The binder covers a mostly helical surface of an ArnR1-like winged helix-turn-helix domain-containing protein from unclassified Nitrososphaerota. The surface brings together residues from the beginning, middle and later part of the target chain, with loops alongside the helices.

Target sequence: MNPRSRTDIAAQILQAASESITRTSAMYNAFVSYDQLKEYLTILTENGLLEYDRQLQTYRTTEKGLMFVRAYHDPEKHLVKMPQ

The starting design is a minibinder of 82 residues: MPLTPEEKREIRRRVEEEARKLREQMREAAEYYGTSEAVLRELLRKLDRFAEAVIETSRSAEEAVEKLREYAEILLIHIEIN

Backbone model:
Amino acid sequence: MNPRSRTDIAAQILQAASESITRTSAMYNAFVSYDQLKEYLTILTENGLLEYDRQLQTYRTTEKGLMFVRAYHDPEKHLVKMPQ
Amino acid sequence: MPLTPEEKREIRRRVEEEARKLREQMREAAEYYGTSEAVLRELLRKLDRFAEAVIETSRSAEEAVEKLREYAEILLIHIEIN
């Protein structure tokens, strides 16, 4: 059994947040502790992969965050949506 | 209209030049963040594959280089996280 990489965890959070979620829901869906979640939410938000809605207290994955998830899986998927 | 051979060569030249600079940036980032050699090697391979894809699909060198830089920015985040 292979432990999840940090990139695996980041991708799971971004996938879960594709439809706006709360901090608690992100923790549950990504199977991370509060401390780990806080670290990932900070890194992902600072890099523009997540955005925080203060009014709703939710996180939603940005377009850049979706690109991160696609690049994590396969670089060729990045190009499928490029116009010719 | 299909690109001329000259236009394709210019796109390749520009993309390969930029990829060289981006690989250097990625190696420097990996050293800074302590990213393992195995992770860096995989990310560099992804950059090279993407570079070939943008050479094949882009209509101009400017378009190809812009796409390559955008993708490399994502890979640099992967380096920081790992």

All structures here are computed rather than measured, as is each verdict on whether binding rises, falls or holds.

## Trial 1: K67R/E80P

For the K67R/E80P variant, we'd expect binding to be weaker than the starting design's. Both mutations lie in the binder's helix 3. Arginine preserves the positive charge, whereas proline removes a backbone hydrogen-bond donor and may fray the helix end. Neither design has a reliably modelled position on the target, so contacts cannot confirm this.

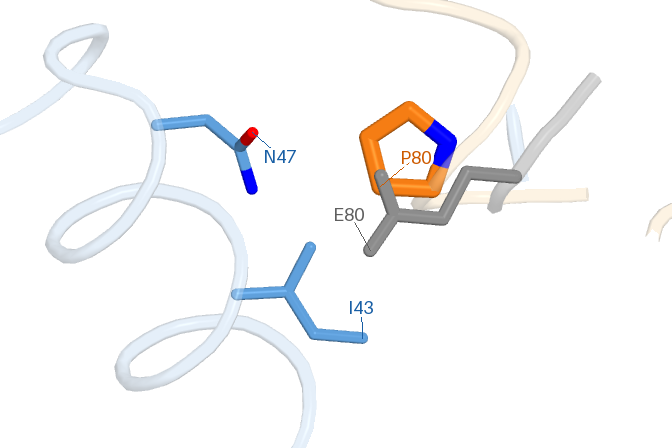
Binder mutation E80P, with the old side chain in gray, the new one in orange, and target I43 and N47 in blue. Only one of the repeated predictions is pictured each time, with dashes for its possible hydrogen bonds; the text follows the consensus of the predictions, so the two can differ.

## Trial 2: F50L/E70Y

F50L/E70Y: no predicted change in binding. Helix 2 trades an aromatic ring for a smaller hydrophobic group, and helix 3 trades an acid for an aromatic ring. The binder's placement remains uncertain, so this says little about either position, and the starting design stays.

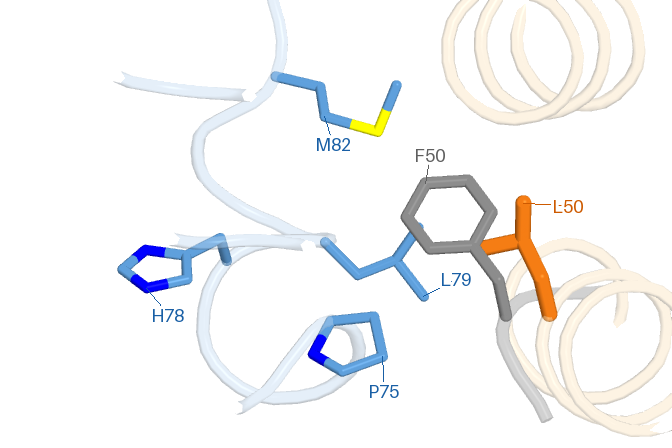
Binder mutation F50L with target P75, H78, L79 and M82.

## Trial 3: E73Y/I81P

With E73Y/I81P, the computed consequence is that binding worsens. Helix 3 loses a negative charge and receives a proline near its end. Backbone distortion is a plausible cause, but there are no trustworthy contacts to check, and the tyrosine may share the blame.

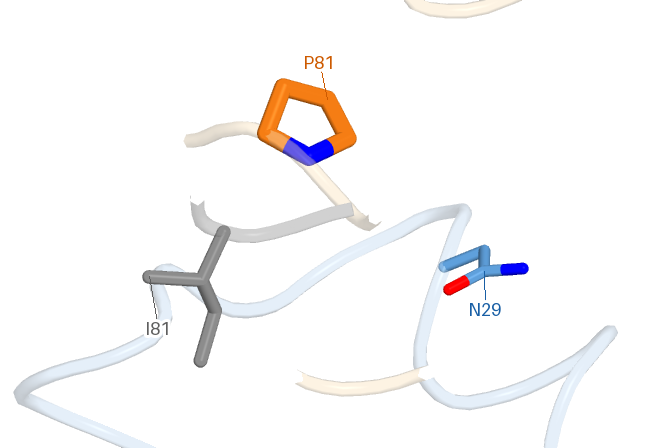
I81P near target N29, with the old binder laid onto the new pose.

## Trial 4: A53G/E80R

Against the target, the A53G/E80R variant is predicted to perform on par with the starting design. Glycine can loosen helix 2, and arginine reverses a charge in helix 3. The binder still finds no well-defined seat, and neither mutation is kept.

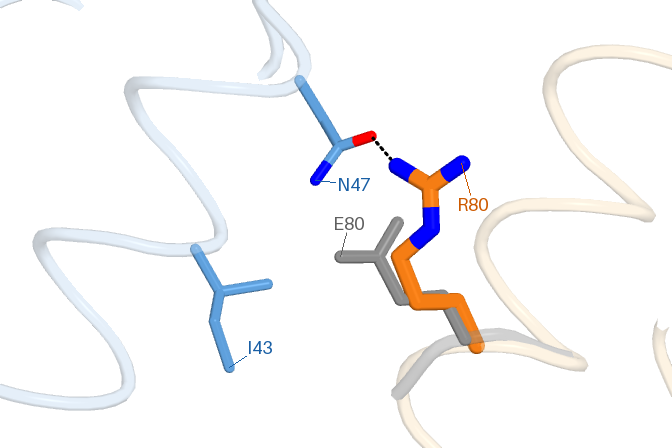
Binder mutation E80R with target I43 and N47.

## Trial 5: I77F/N82I

The expected effect of I77F/N82I on affinity is detrimental. The pair adds an aromatic ring to helix 3 and replaces the amide of the terminal loop residue with a hydrocarbon. The geometry is too uncertain to explain the loss, but added hydrophobic bulk generally helps only where the target has room for it.

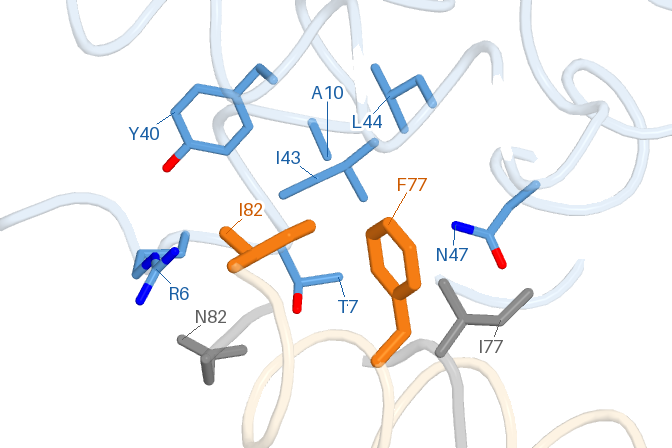
Binder mutations I77F/N82I with target residues including R6, T7, I43 and N47.

## Trial 6: I74K/H78G

With I74K/H78G, this binder is predicted to hold the target more loosely. Helix 3 exchanges a hydrophobic side chain for a charged one and, a turn later, loses a side chain entirely. Less packing surface or a less stable helix could be responsible, though neither complex is modelled firmly enough to tell.

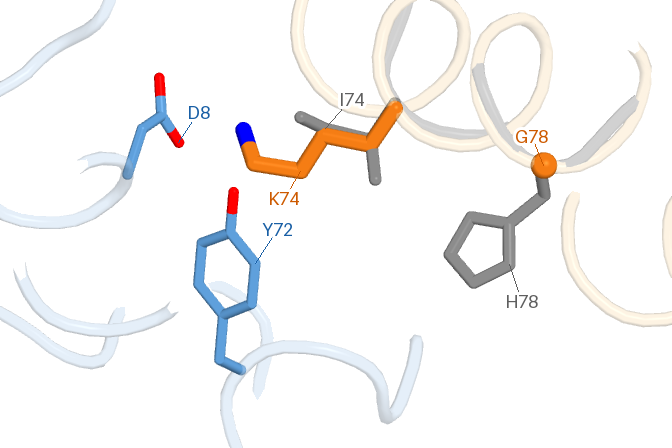
I74K/H78G near target D8 and Y72, with the old binder laid onto the new pose.

## Trial 7: Y71I/I77E

For Y71I/I77E, we'd expect weaker binding than for the starting design. Helix 3 gives up a tyrosine's ring and hydroxyl and gains a carboxylate in place of a hydrocarbon. Charges are costly to bury, which offers a possible reason, although the binding mode remains unresolved.

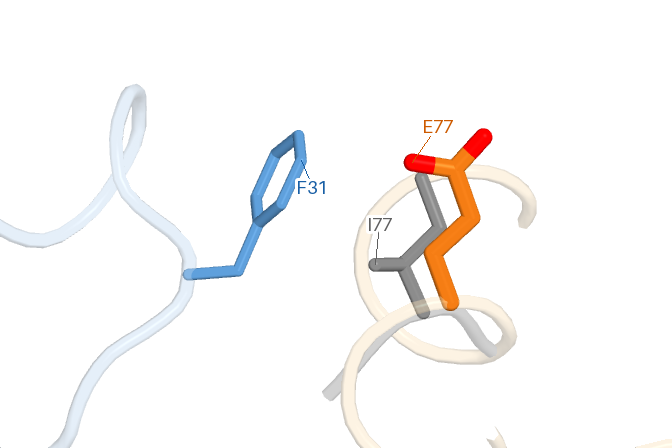
I77E near target F31, with the old binder laid onto the new pose.

## Trial 8: K46Q/I81V

K46Q/I81V: a worse binder, by prediction. Glutamine removes a positive charge from helix 2, and valine shortens a helix 3 side chain by one carbon. Either could cost an interaction, but no dependable contacts are available to show which.

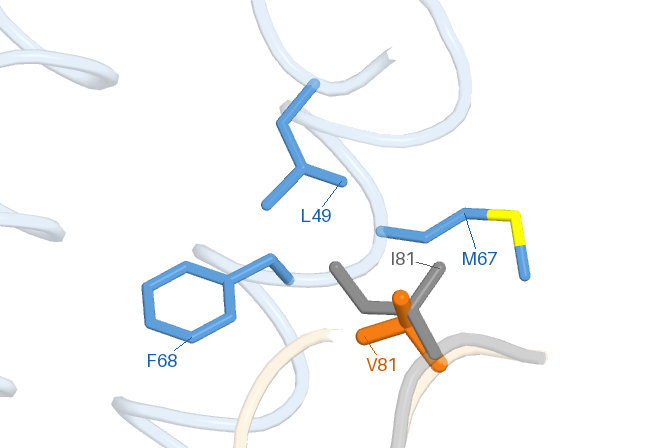
I81V near target L49, M67 and F68, with the old binder laid onto the new pose.

## Trial 9: K46F/I77L

In the case of K46F/I77L, modelled binding worsens. The same helix 2 lysine becomes aromatic, while leucine moves a side-chain branch in helix 3. Both replacements of binder K46 accompany losses, hinting that its amine is useful, but neither is tested alone or in a settled complex. The starting design remains the best design so far.

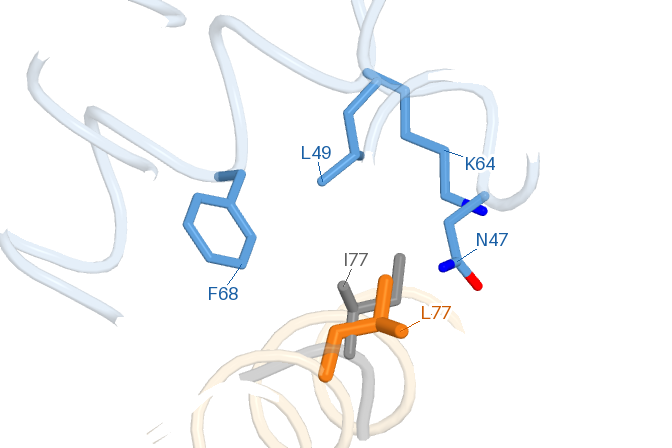
Binder mutation I77L with target N47, L49, K64 and F68.

## Trial 10: E42K/N82Q

Against the target, E42K/N82Q is predicted to perform far better than the starting design. For the first time, the binder takes up a well-defined position. Its terminal Q82 forms a hydrogen bond to target T7, while K42 in helix 2 just grazes target D74.

Glutamine's extra carbon may bring the amide within reach of the threonine, and the charge reversal may relieve repulsion from the target's acidic loop. The two contributions cannot be separated, and both mutations are carried forward.

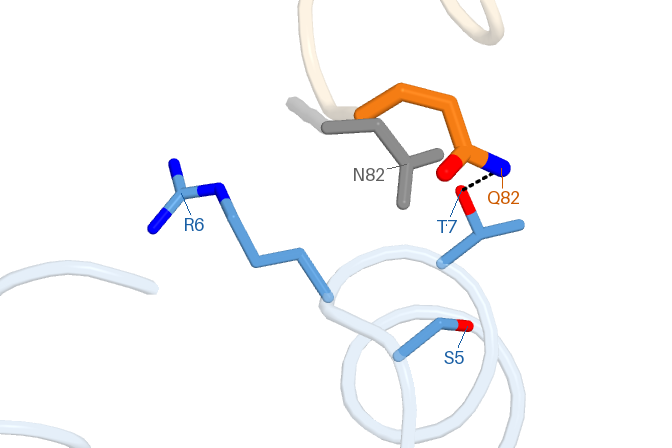
Binder mutation N82Q with target S5, R6 and T7.

## Trial 11: R49K/E80L

The predicted effect of R49K/E80L on affinity is strongly detrimental. Beforehand, R49 in helix 2 only brushes target D74, and E80 in helix 3 only brushes target N47. Afterwards, the binder can no longer be placed reliably. Such light contacts do not explain so large a loss, and the pair is dropped.

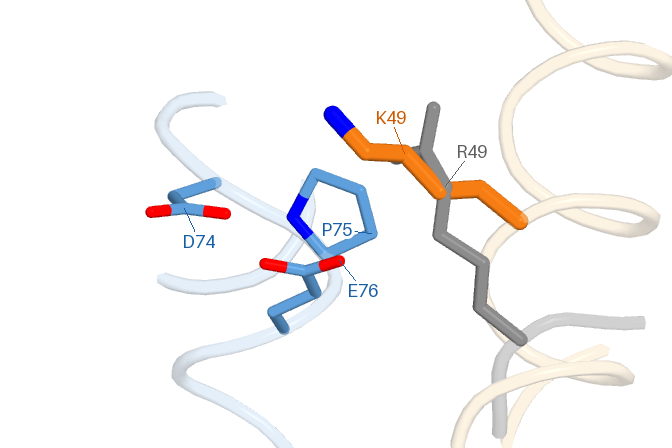
Binder mutation R49K with target D74, P75 and E76.

## Trial 12: Q25E/V39A

With Q25E/V39A, the binder is expected to bind more tightly than the best design so far. Position 25 in helix 1 and position 39 in helix 2 make no persistent contact with the target before or after. The gain may therefore be indirect, perhaps through helix stability or overall charge. Both mutations are kept.

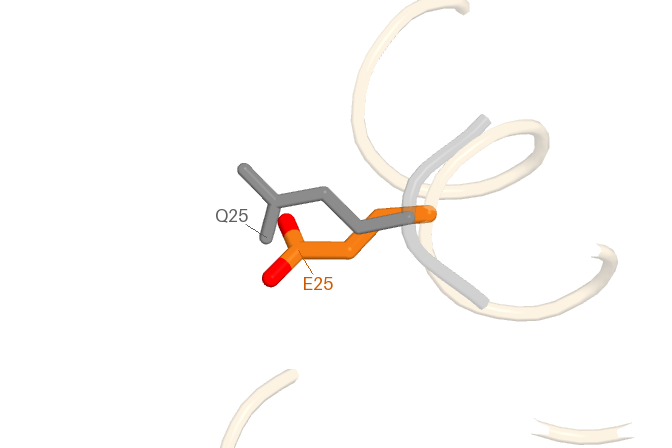
Binder mutation Q25E, with no target residue close enough to be drawn.

## Trial 13: E70Y/I74F

For E70Y/I74F, we'd expect binding to be weaker than that of the best design so far. In helix 3, E70 rests against target M67, whereas Y70 meets target M82. F74 keeps the isoleucine's contacts with target K64, M67 and F68 and adds target A71.

The binder also shifts. Its F50 and Y71 gain packing against target P75, and its A53 against target E76. However, binder K46 and H78 lose hydrogen bonds to the backbone of target A71 and F68, respectively, and binder I81 leaves target I43. The larger rings may displace the binder from a better fit, and neither is retained.

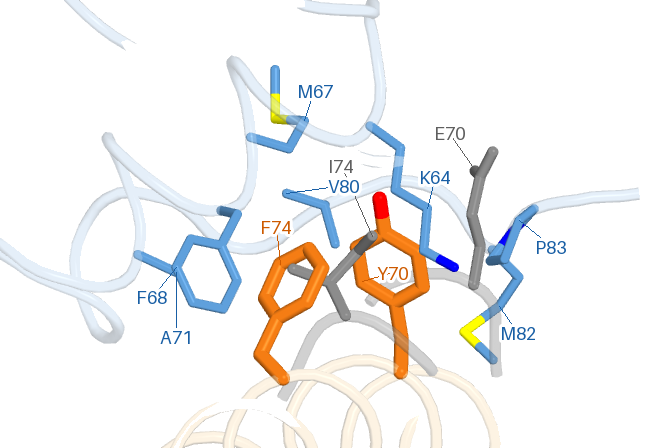
Binder mutations E70Y/I74F with target residues including K64, M67, F68, A71 and M82.

## Trial 14: S60T/H78M

S60T/H78M: a better binder in the prediction. Loop position 60 has no lasting target contact as either residue. In helix 3, M78 gives up the histidine's hydrogen bond to the backbone of target F68, keeps its packing against target F68, A71 and Y72, and also reaches target T7. Binder E73 gains contact with target K64.

Flexible, nonpolar methionine probably suits this aromatic patch better than histidine, although S60T may contribute too. Both mutations are carried forward.

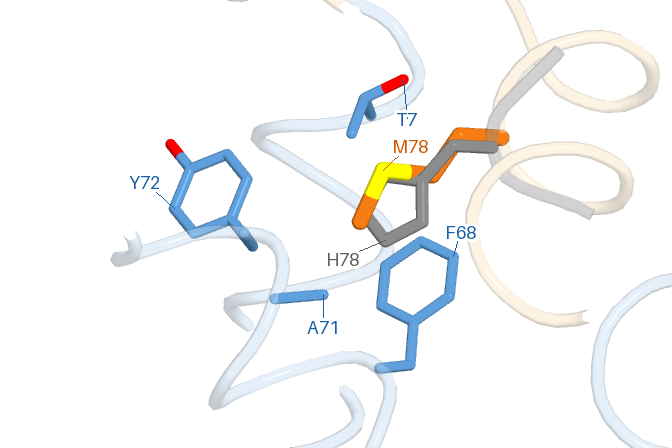
Binder mutation H78M with target T7, F68, A71 and Y72.

## Trial 15: A64G/E70I

As for A64G/E70I, computed binding holds. Within helix 3, position 64 stays out of regular contact with the target, while I70 retains target M67 and adds target Q84. The binder shifts so that its K46 and R49 form salt bridges with target E76, but its K42 leaves that residue and K46 loses hydrogen bonds to the backbone of target Y72 and D74. Gains and losses appear to cancel, and the pair is not adopted.

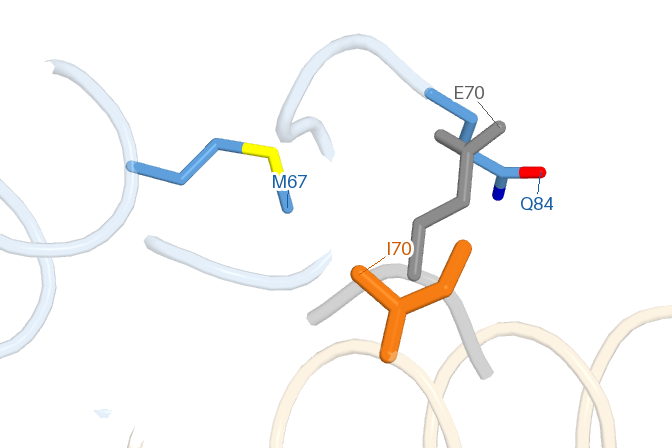
Binder mutation E70I with target M67 and Q84.

## Trial 16: E52P/Q82Y

Against the target, E52P/Q82Y is predicted to perform worse than the best design so far. The terminal glutamine's hydrogen bond to target T7 gives way to a tyrosine that merely skims target R6 and T7, and binder I81 loses its packing against R6. Tyrosine may fit poorly at this polar edge. Position 52 makes no sustained target contact in either form, but proline could bend helix 2. The pair is discarded.

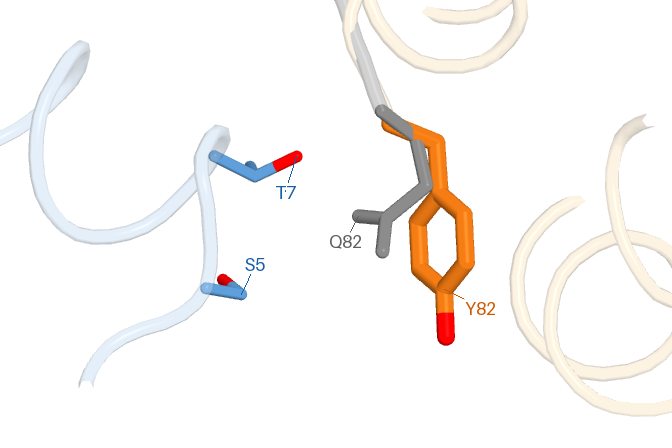
Binder mutation Q82Y with target S5 and T7.

## Trial 17: R45N/I77Q

The expected effect of R45N/I77Q on affinity is severely detrimental. In helix 2, R45 lies against target E76 and forms a salt bridge with it, and the shorter, neutral asparagine does neither. In helix 3, I77 nestles against target N47, L49 and F68, whereas glutamine makes only glancing contact with these and target K64.

As the binder shifts, its R49 gains salt bridges to target D74 and E76, and its K46 meets target P75. However, binder K42 leaves E76, and binder K46 and Y71 lose hydrogen bonds to D74. Disrupting a charge pair and a hydrophobic contact together probably outweighs the gains, and neither mutation is kept.

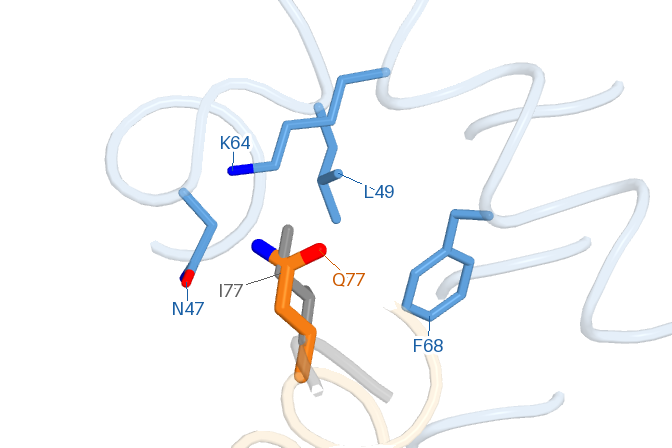
Binder mutation I77Q with target N47, L49, K64 and F68.

## What the target wants from a binder

The best design overall comes from trial 14 and carries Q25E/V39A/E42K/S60T/H78M/N82Q. Its interface is modelled with confidence, and it is predicted to bind far better than the start.

Final sequence: MPLTPEEKREIRRRVEEEARKLREEMREAAEYYGTSEAALRKLLRKLDRFAEAVIETSRTAEEAVEKLREYAEILLIMIEIQ

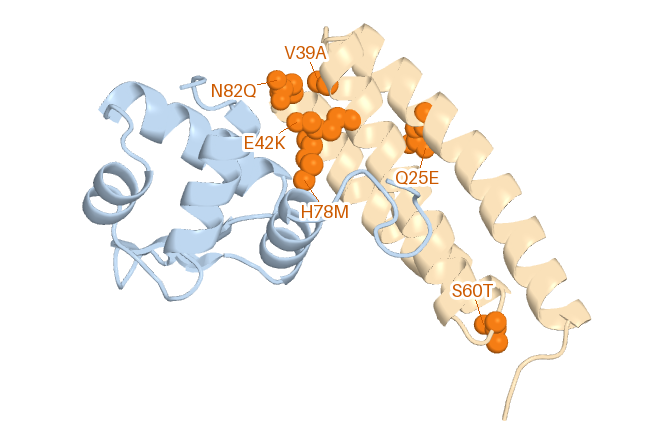
The whole final complex, with the target in pale blue, the binder in pale orange, and side chains that differ from the start as orange spheres.

The predictions favor a nonpolar stripe on binder helix 3, where I74, M78, I77 and I81 all meet target F68. Around it, I74 covers target K64 and M67, I77 covers target N47 and L49, M78 reaches target T7, A71 and Y72, and I81 meets target R6, A10 and I43. Shape seems to matter, since even I74F, I77F, I77L and I81V appear in variants predicted to be weaker.

At the rim, the predictions favor polar partners: binder Q82 for target T7, binder Y71 for target D74, and binder E73 for a salt bridge with target K64. Facing the target's acidic loop, they favor long, positive side chains on helix 2. There, binder K42 and R45 meet target E76, K46 forms hydrogen bonds to the target backbone, and R49 lies against target P75.

Because every mutation is tested in a pair, preferences at single positions remain inferences. With that caution, the predictions argue against prolines in the helices, charged or polar replacements in the stripe, aromatic bulk at binder positions 74, 77 and 82, and loss of the positive charges at binder positions 45 and 46.